# Designing a minibinder against N-(5'-phosphoribosyl)anthranilate isomerase

Target, an archaeal N-(5'-phosphoribosyl)anthranilate isomerase: MARVKICGNTNLEDIELAAQLGADYVGIIVDVPVDTPRNVDPEKAVTIFEELPFTTAGVVVIMPQSIKEALDLYIKLRPEFLQIHNNVEPKFIHEIKTNVPCNIIKTIHVEDEQSIKEAKRYQRWVDAILLDTPSKTGGGSGKTLDWDIAREIVVSLDKPVILAGGLTPNNVAEAIEAVKPFAVDVSSGVESQPGRKDPEKLERFIKIAKTL

Starting binder, 76 residues: SRRFAGLPPAERAKAVAIESAILLVRLEQTRRKQRNHRRQVAQGKYKLSEGEYQGYEQMFTDQAAILIADLADVLS

Predicted structure:
């Protein structure tokens, strides 16, 4: 079995359902510089984090261009985790970890076998690594990444690995068996429409991941 | 605290400040979860047995106690 992160939530109703179904982590994408229906403004995120289900850990997903940007959002939201989703150098992650008293997740967009070396470059400065599809050509498109490479990353790192990228209720069992990750992450694969979760897909995904 | 005793005084002060800040944030998060547990159960959002309710209360209380003890150690 694997722990479950439900990401890209835009409202408390979807978060409460995911928590009641057994989600361990809930992700909210906040104030990112890309056009996505899952982007939540900081003031709405504040109201959600005040009412976060007691059974879940909250993750704020950001693409900071500066340490100040990350710190300001941390102070406003006080999440358990900051997920750094943009392409930044390990030195930048080290600076965030030094200045922001929060658990850090770094997203690695898995392209090929060089991604194993890339993940190792970040692990000293983070609390977990999240593996996703390529950001500019297929990220968030519903396509999966190379699970053999993901498995090699899991074996190679001393930090927890969260498997994302194109997961759905129909493929999550196979993904868990192939990769044996610490957790699985899903966003669009459990939606009824962009930015809103489908209750049936949520239930199927969480049940399958939590019962293996 | 003893965990930083090998550092020069200025570096030790920074380490204590950083570690205590981390512990205080985690304590605040634990307190928020415990408040949300009580409120959300009272609102009927969760159906917990008496034993399950008490189990969560004990878990949050124990987590807070560990963090308070760690904070006291850092500040000593």
């Amino acid at each position: 079995m694997a722990r479950v992160k439900i990401c890209g939530n835009t409202n408390l109703e979807d978060i409460e359902l995911a928590a009641q179904l057994g989600a361990d982590y809930v992700g909210i994408i906040v104030d990112v510089p890309v056009d996505t229906p899952r982007n939540v403004d900081p003031e709405k995120a504040v109201t959600i984090f005040e009412e976060l289900p007691f059974t879940t850990a909250g993750v704020v997903v950001i693409m900071p261009q500066s340490i100040k940007e990350a710190l300001d959002l941390y102070i406003k939201l006080r999440p358990e985790f900051l997920q750094i989703h943009n392409n930044v150098e390990p030195k930048f992650i080290h600076e965030i970890k030094t200045n922001v008293p929060c658990n850090i997740i770094k997203t690695i967009h898995v392209e090929d076998e060089q991604s194993i070396k890339e993940a190792k470059r970040y692990q000293r400065w983070v609390d977990a690594i999240l593996l996703d599809t390529p950001s500019k050509t297929g990220g968030g498109s519903g396509k999966t990444l190379d699970w053999d490479i993901a498995r090699e990353i899991v074996v190679s790192l001393d930090k927890p690995v969260i498997l994302a990228g194109g997961l759905t209720p129909n493929n999550v069992a196979e993904a868990i068996e192939a990769v044996k990750p610490f957790a699985v992450d899903v966003s669009s694969g459990v939606e009824s429409q962009p930015g809103r979760k489908d209750p049936e897909k949520l239930e199927r995904f969480i049940k399958i991941a939590k019962t293996l | 605290s003893r965990r930083f005793a090998g550092l020069p005084p200025a570096e030790r002060a920074k380490a204590v400040a950083i570690e205590s800040a981390i512990l205080l944030v985690r304590l605040e998060q634990t307190r928020r979860k415990q408040r949300n547990h009580r409120r959300q159960v009272a609102q009927g959002k969760y159906k917990l047995s008496e034993g399950e309710y008490q189990g969560y209360e004990q878990m949050f209380t124990d987590q807070a106690a560990i963090l308070i003890a760690d904070l006291a150690d850092v500040l000593s």

The site centres on two target loops, Leu52–Thr56 and Arg78–Glu80, with Glu16, Gln20, Tyr74 and Pro101 around them. The binder meets it with two helices and their connecting loop.

Every structure and outcome here is a prediction model's reading of the interface, not a laboratory measurement. Each variant substitutes binder residues in the incumbent, the best design so far, and is compared with it.

## His37Tyr and Phe60Met

His37 in helix 1 and Phe60 in helix 2 both rest against target Phe54. How do tyrosine and methionine fare in their places?

Result: The variant is predicted to bind far worse, with no reliable pose. Packing around Phe54 probably suffers, though either substitution could be responsible.

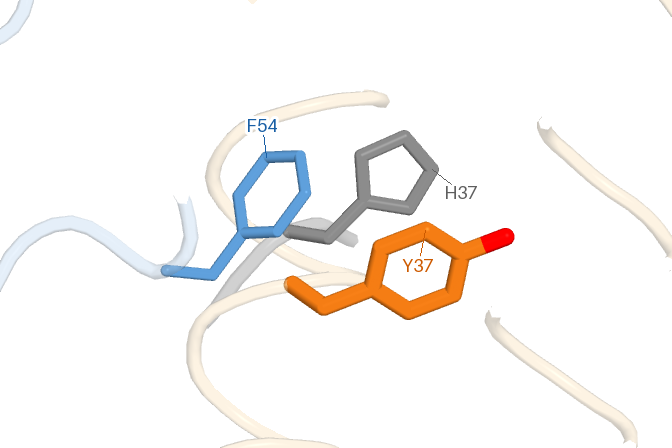
His37Tyr beside target Phe54, with the old side chain gray, the new one orange and the target blue. Here and below, any dashes link polar atoms that lie close in one sampled model; the text goes by what most predictions agree on, which may be fewer bonds.

## Lys45Asn

Lys45, in the binder's loop, forms a salt bridge with target Glu16. What does asparagine do here?

Result: It scores far below the incumbent, and the model cannot place the binder confidently. A shorter, neutral side chain presumably forfeits the charge pairing.

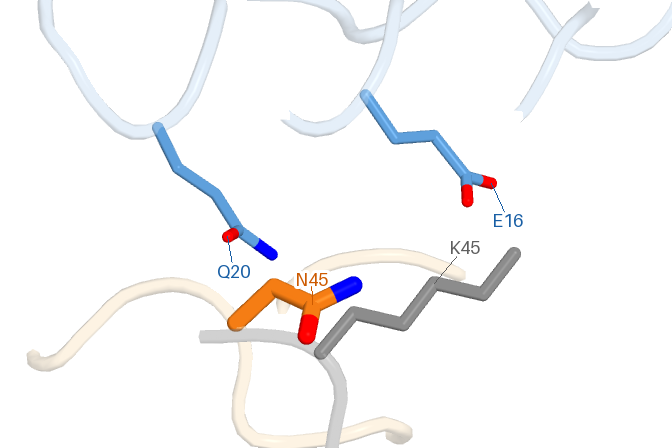
Lys45Asn with target Glu16 and Gln20.

## Arg32Pro and Arg39Phe

In helix 1, Arg32 hydrogen-bonds to the backbone of target Arg78, and Arg39 pairs with target Glu51. What follows from proline and phenylalanine?

Result: Together they are predicted to impair binding severely, leaving the pose uncertain. Proline may distort the helix and phenylalanine cannot form a salt bridge, but their effects are not separated.

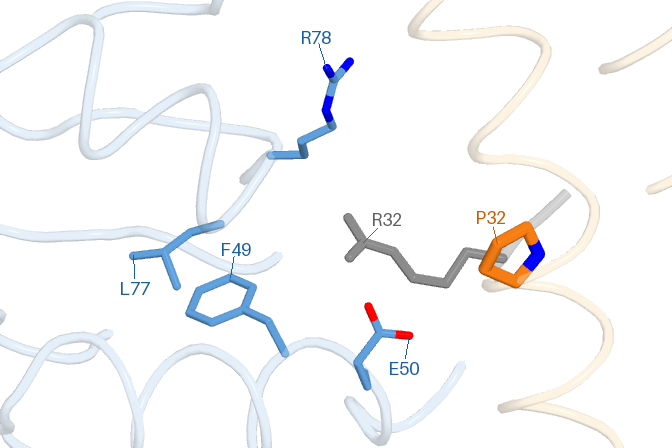
Arg32Pro, overlaid on the earlier pose, near target Glu50, Leu77 and Arg78.

## Val25His

Val25 in helix 1 lies against target Tyr74. How does histidine compare?

Result: This variant is predicted to bind far better and becomes the incumbent. His25 hydrogen-bonds to target Tyr74 and nestles against it, Pro101 and Cys102. The larger, polar ring seems to fill space valine cannot reach, outweighing a lost bond from binder Lys33 to the target's Thr56 backbone.

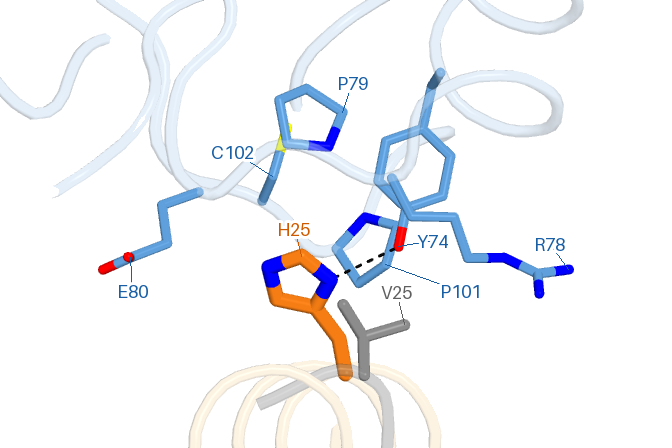
Val25His among target Tyr74, Pro101 and Cys102.

## Tyr46Phe

Tyr46, in the binder's loop, touches target Phe54. What happens without its hydroxyl?

Result: The substitution is predicted to be advantageous and is carried forward. Phe46 contacts target Ala19, Gln20, Pro53 and Phe54, while the backbone of binder Lys45 gains a hydrogen bond to Gln20. A plain ring probably settles more easily into this largely nonpolar patch.

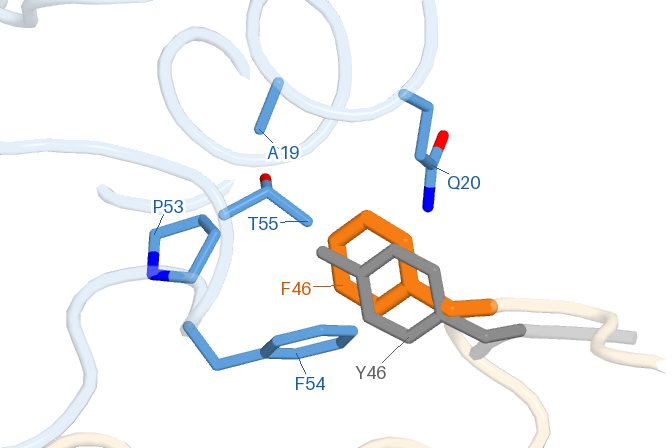
Tyr46Phe with target Ala19, Gln20, Pro53 and Phe54.

## Arg32Trp and Lys33Ser

Binder Arg32 bonds to the target's Arg78 backbone, and its neighbour Lys33 pairs with target Glu80. How do tryptophan and serine perform?

Result: By the model, the variant is much less likely to bind, and no dependable pose emerges. Removing two positive side chains beside Glu80 is a plausible cause, as is tryptophan's bulk.

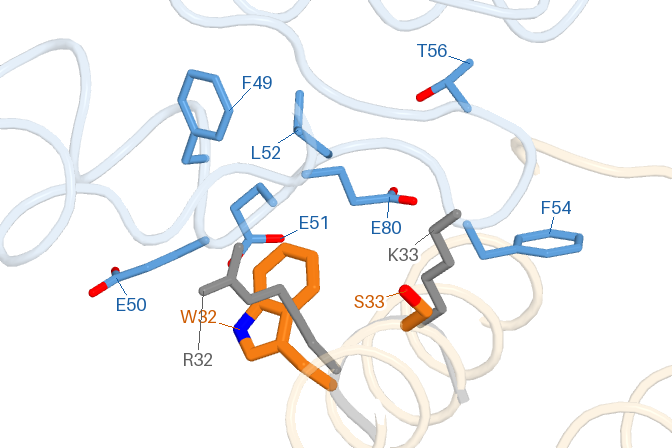
Arg32Trp and Lys33Ser, overlaid on the earlier pose, near target Glu50, Thr56 and Glu80.

## Gln40Phe

Gln40 in helix 1 hydrogen-bonds to the target backbone at Glu51, Leu52 and Phe54. What does an aromatic ring do instead?

Result: It scores far below the incumbent. Phe40 leans on target Pro53 and Phe54, and binder Lys33 also reaches Phe54, but binder Phe46 loses target Ala19 and Pro53. The new packing apparently cannot replace the amide's hydrogen bonds.

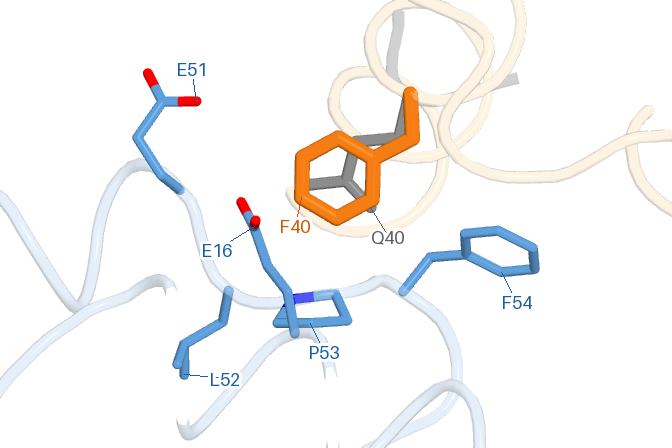
Gln40Phe beside target Glu51 through Phe54.

## Asn36Leu and Phe60Leu

Asn36 in helix 1 bonds to the target backbone at Glu50 and Leu52, while binder Phe60 touches target Phe54. What if both become leucine?

Result: The pair is predicted to be very damaging, and the binder's placement is unresolved. Leucine offers neither an amide nor an aromatic face, and either loss may matter.

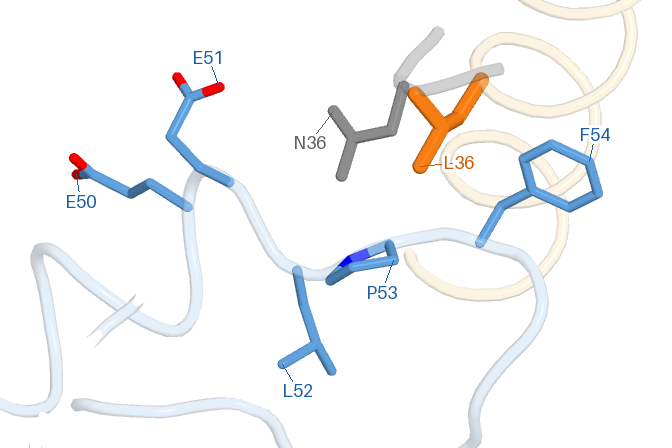
Asn36Leu beside target Glu50 through Phe54.

## Tyr56Ser

Tyr56 in helix 2 sits against target Phe54. How does serine fare?

Result: Predicted binding is far worse. Ser56 makes no consistent contact with the target, probably because it is too short to reach Phe54.

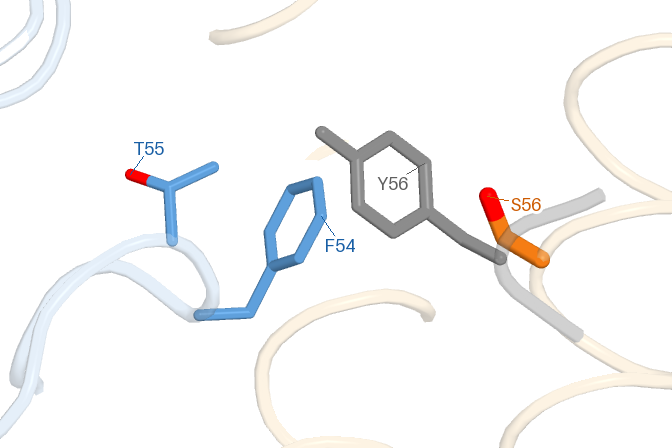
Tyr56Ser with target Phe54 and Thr55.

## Lys45Gln

Binder Lys45 now lies along target Glu16, pairs with its charge and bonds through its own backbone to target Gln20. What does glutamine change?

Result: The variant scores far below the incumbent and lacks a trustworthy pose. Glutamine is longer than asparagine but equally neutral, suggesting that the charge matters.

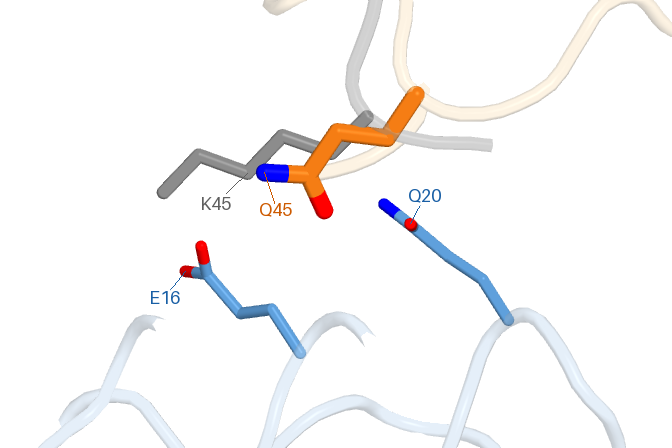
Lys45Gln, overlaid on the earlier pose, with target Glu16 and Gln20.

## Glu28Lys

Glu28 in helix 1 forms a salt bridge with target Arg78. What does reversing its charge do?

Result: This is predicted to impair binding greatly. The binder adopts a different pose, in which Lys28 has no stable target partner. Repulsion from Arg78 is a likely reason.

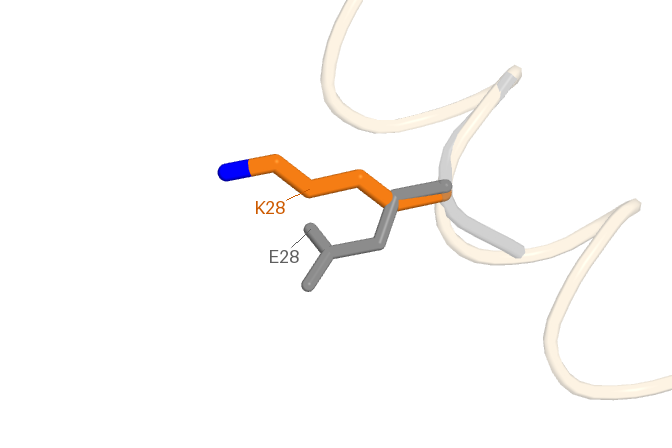
Glu28Lys, with the old binder overlaid on the variant's pose and no target residue near enough to draw.

## Lys33Arg and Phe46Gln

Binder Lys33 pairs with target Glu80, and binder Phe46 covers target Ala19, Gln20, Pro53 and Phe54. How do arginine and glutamine compare?

Result: The variant is predicted to bind worse. Arg33 keeps the salt bridge and adds bonds to the target backbone at Phe54 and Thr56. Gln46 retains only Phe54, and binder Lys45 loses its bond to Gln20. The contacts point toward position 46, although neither substitution is tested alone.

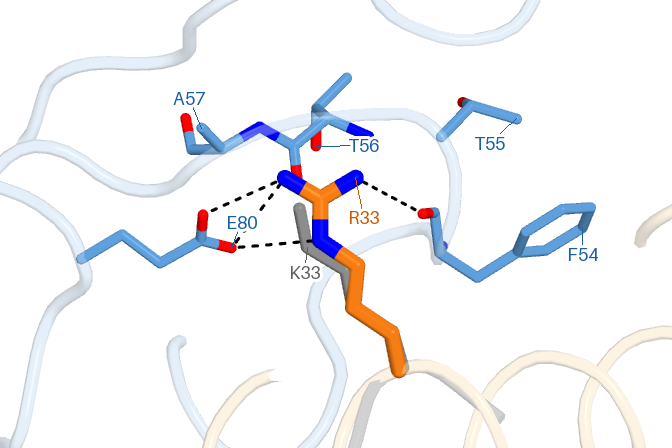
Lys33Arg with target Phe54, Thr56 and Glu80.

## Gln40Gly

Binder Gln40 bonds to the target backbone at Glu51, Leu52 and Phe54. What happens with no side chain here?

Result: Binding becomes far less likely, by the model, which finds no convincing pose. Like phenylalanine, glycine lacks the amide that seems necessary, and it may also loosen the helix.

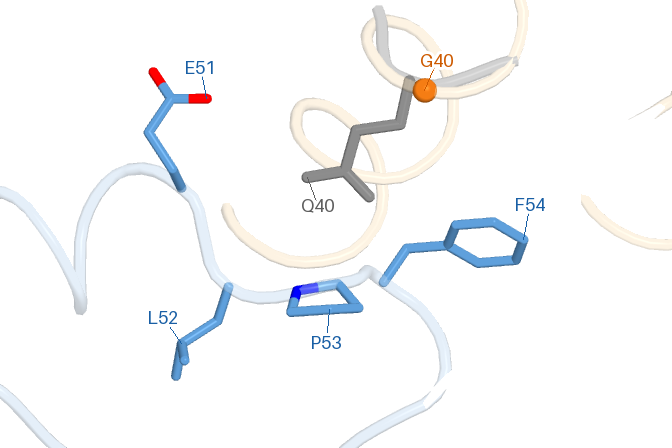
Gln40Gly, overlaid on the earlier pose, beside target Glu51 through Phe54.

## Phe46Asp

Binder Phe46 occupies the patch formed by target Ala19, Gln20, Pro53 and Phe54. How does aspartate fare there?

Result: It is predicted to be highly damaging, with the pose left in doubt. As with tyrosine and glutamine, added polarity appears to suit this patch poorly.

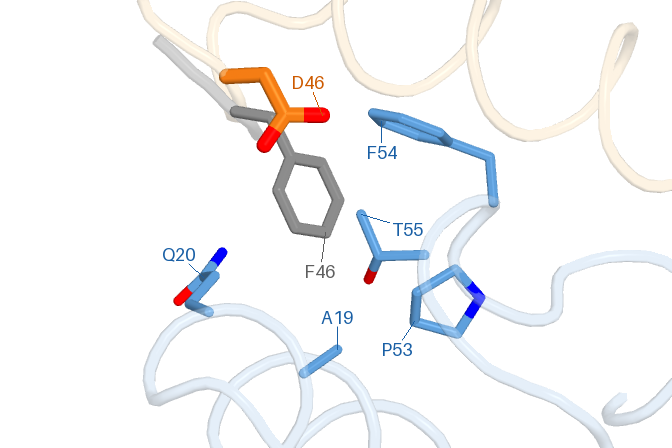
Phe46Asp, overlaid on the earlier pose, with target Ala19, Gln20, Pro53 and Phe54.

## Phe60Ser

Phe60 in helix 2 presses against target Phe54. What does a small polar residue do here?

Result: The variant scores far below the incumbent and cannot be positioned reliably. Lost ring packing is the probable cause, consistent with the paired variants carrying methionine or leucine here.

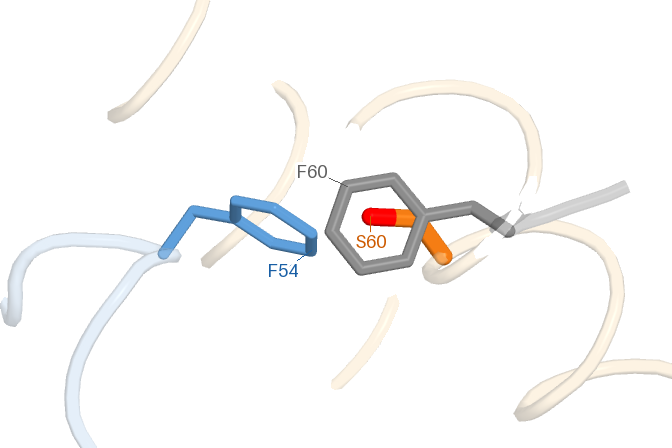
Phe60Ser beside target Phe54.

## Ile22Arg and Arg39Lys

In helix 1, Ile22 touches target Pro101 and Arg39 pairs with target Glu51. What follows from arginine and lysine?

Result: The pair is predicted to improve binding and gives a new incumbent. Arg22 still touches Pro101 and bonds to the backbone of target Lys97, despite their like charges. Lys39 keeps the salt bridge, and binder His25 gains a bond to the target's Pro79 backbone. The added bonds may explain the gain, but neither substitution can be credited alone.

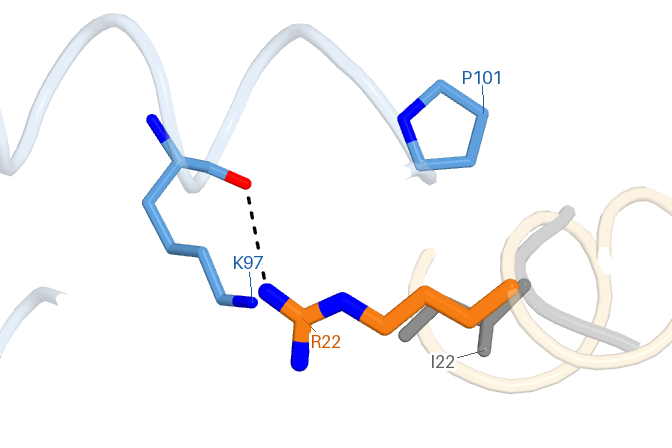
Ile22Arg with target Lys97 and Pro101.

## What this target wants

The best design carries Ile22Arg, Val25His, Arg39Lys and Tyr46Phe, and is predicted to bind far better than the start.

Its sequence: SRRFAGLPPAERAKAVAIESARLLHRLEQTRRKQRNHRKQVAQGKFKLSEGEYQGYEQMFTDQAAILIADLADVLS

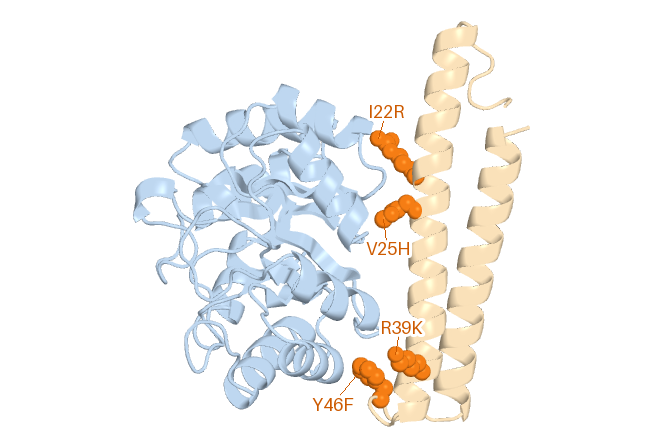
The final complex, with the target pale blue, the binder pale orange and side chains that differ from the start as orange spheres.

The predictions favor aromatic binder residues around target Phe54: Phe46, Tyr56 and Phe60, with His37 alongside. Along helix 1, they favor histidine at 25 against target Tyr74 and side chains that hydrogen-bond to the target backbone. Gln40 is the clearest case, while Arg22, Arg32 and Asn36 are tested only in pairs.

They also favor complementary charges, with binder Lys45 facing target Glu16 and binder Glu28 facing target Arg78. Less certainly, they favor positive residues at 33 and 39, opposite target Glu80 and Glu51. By the model, the changes to avoid are neutralizing or reversing these charges, removing the amide at 40, and replacing the rings at 46, 56 or 60 with small or polar side chains.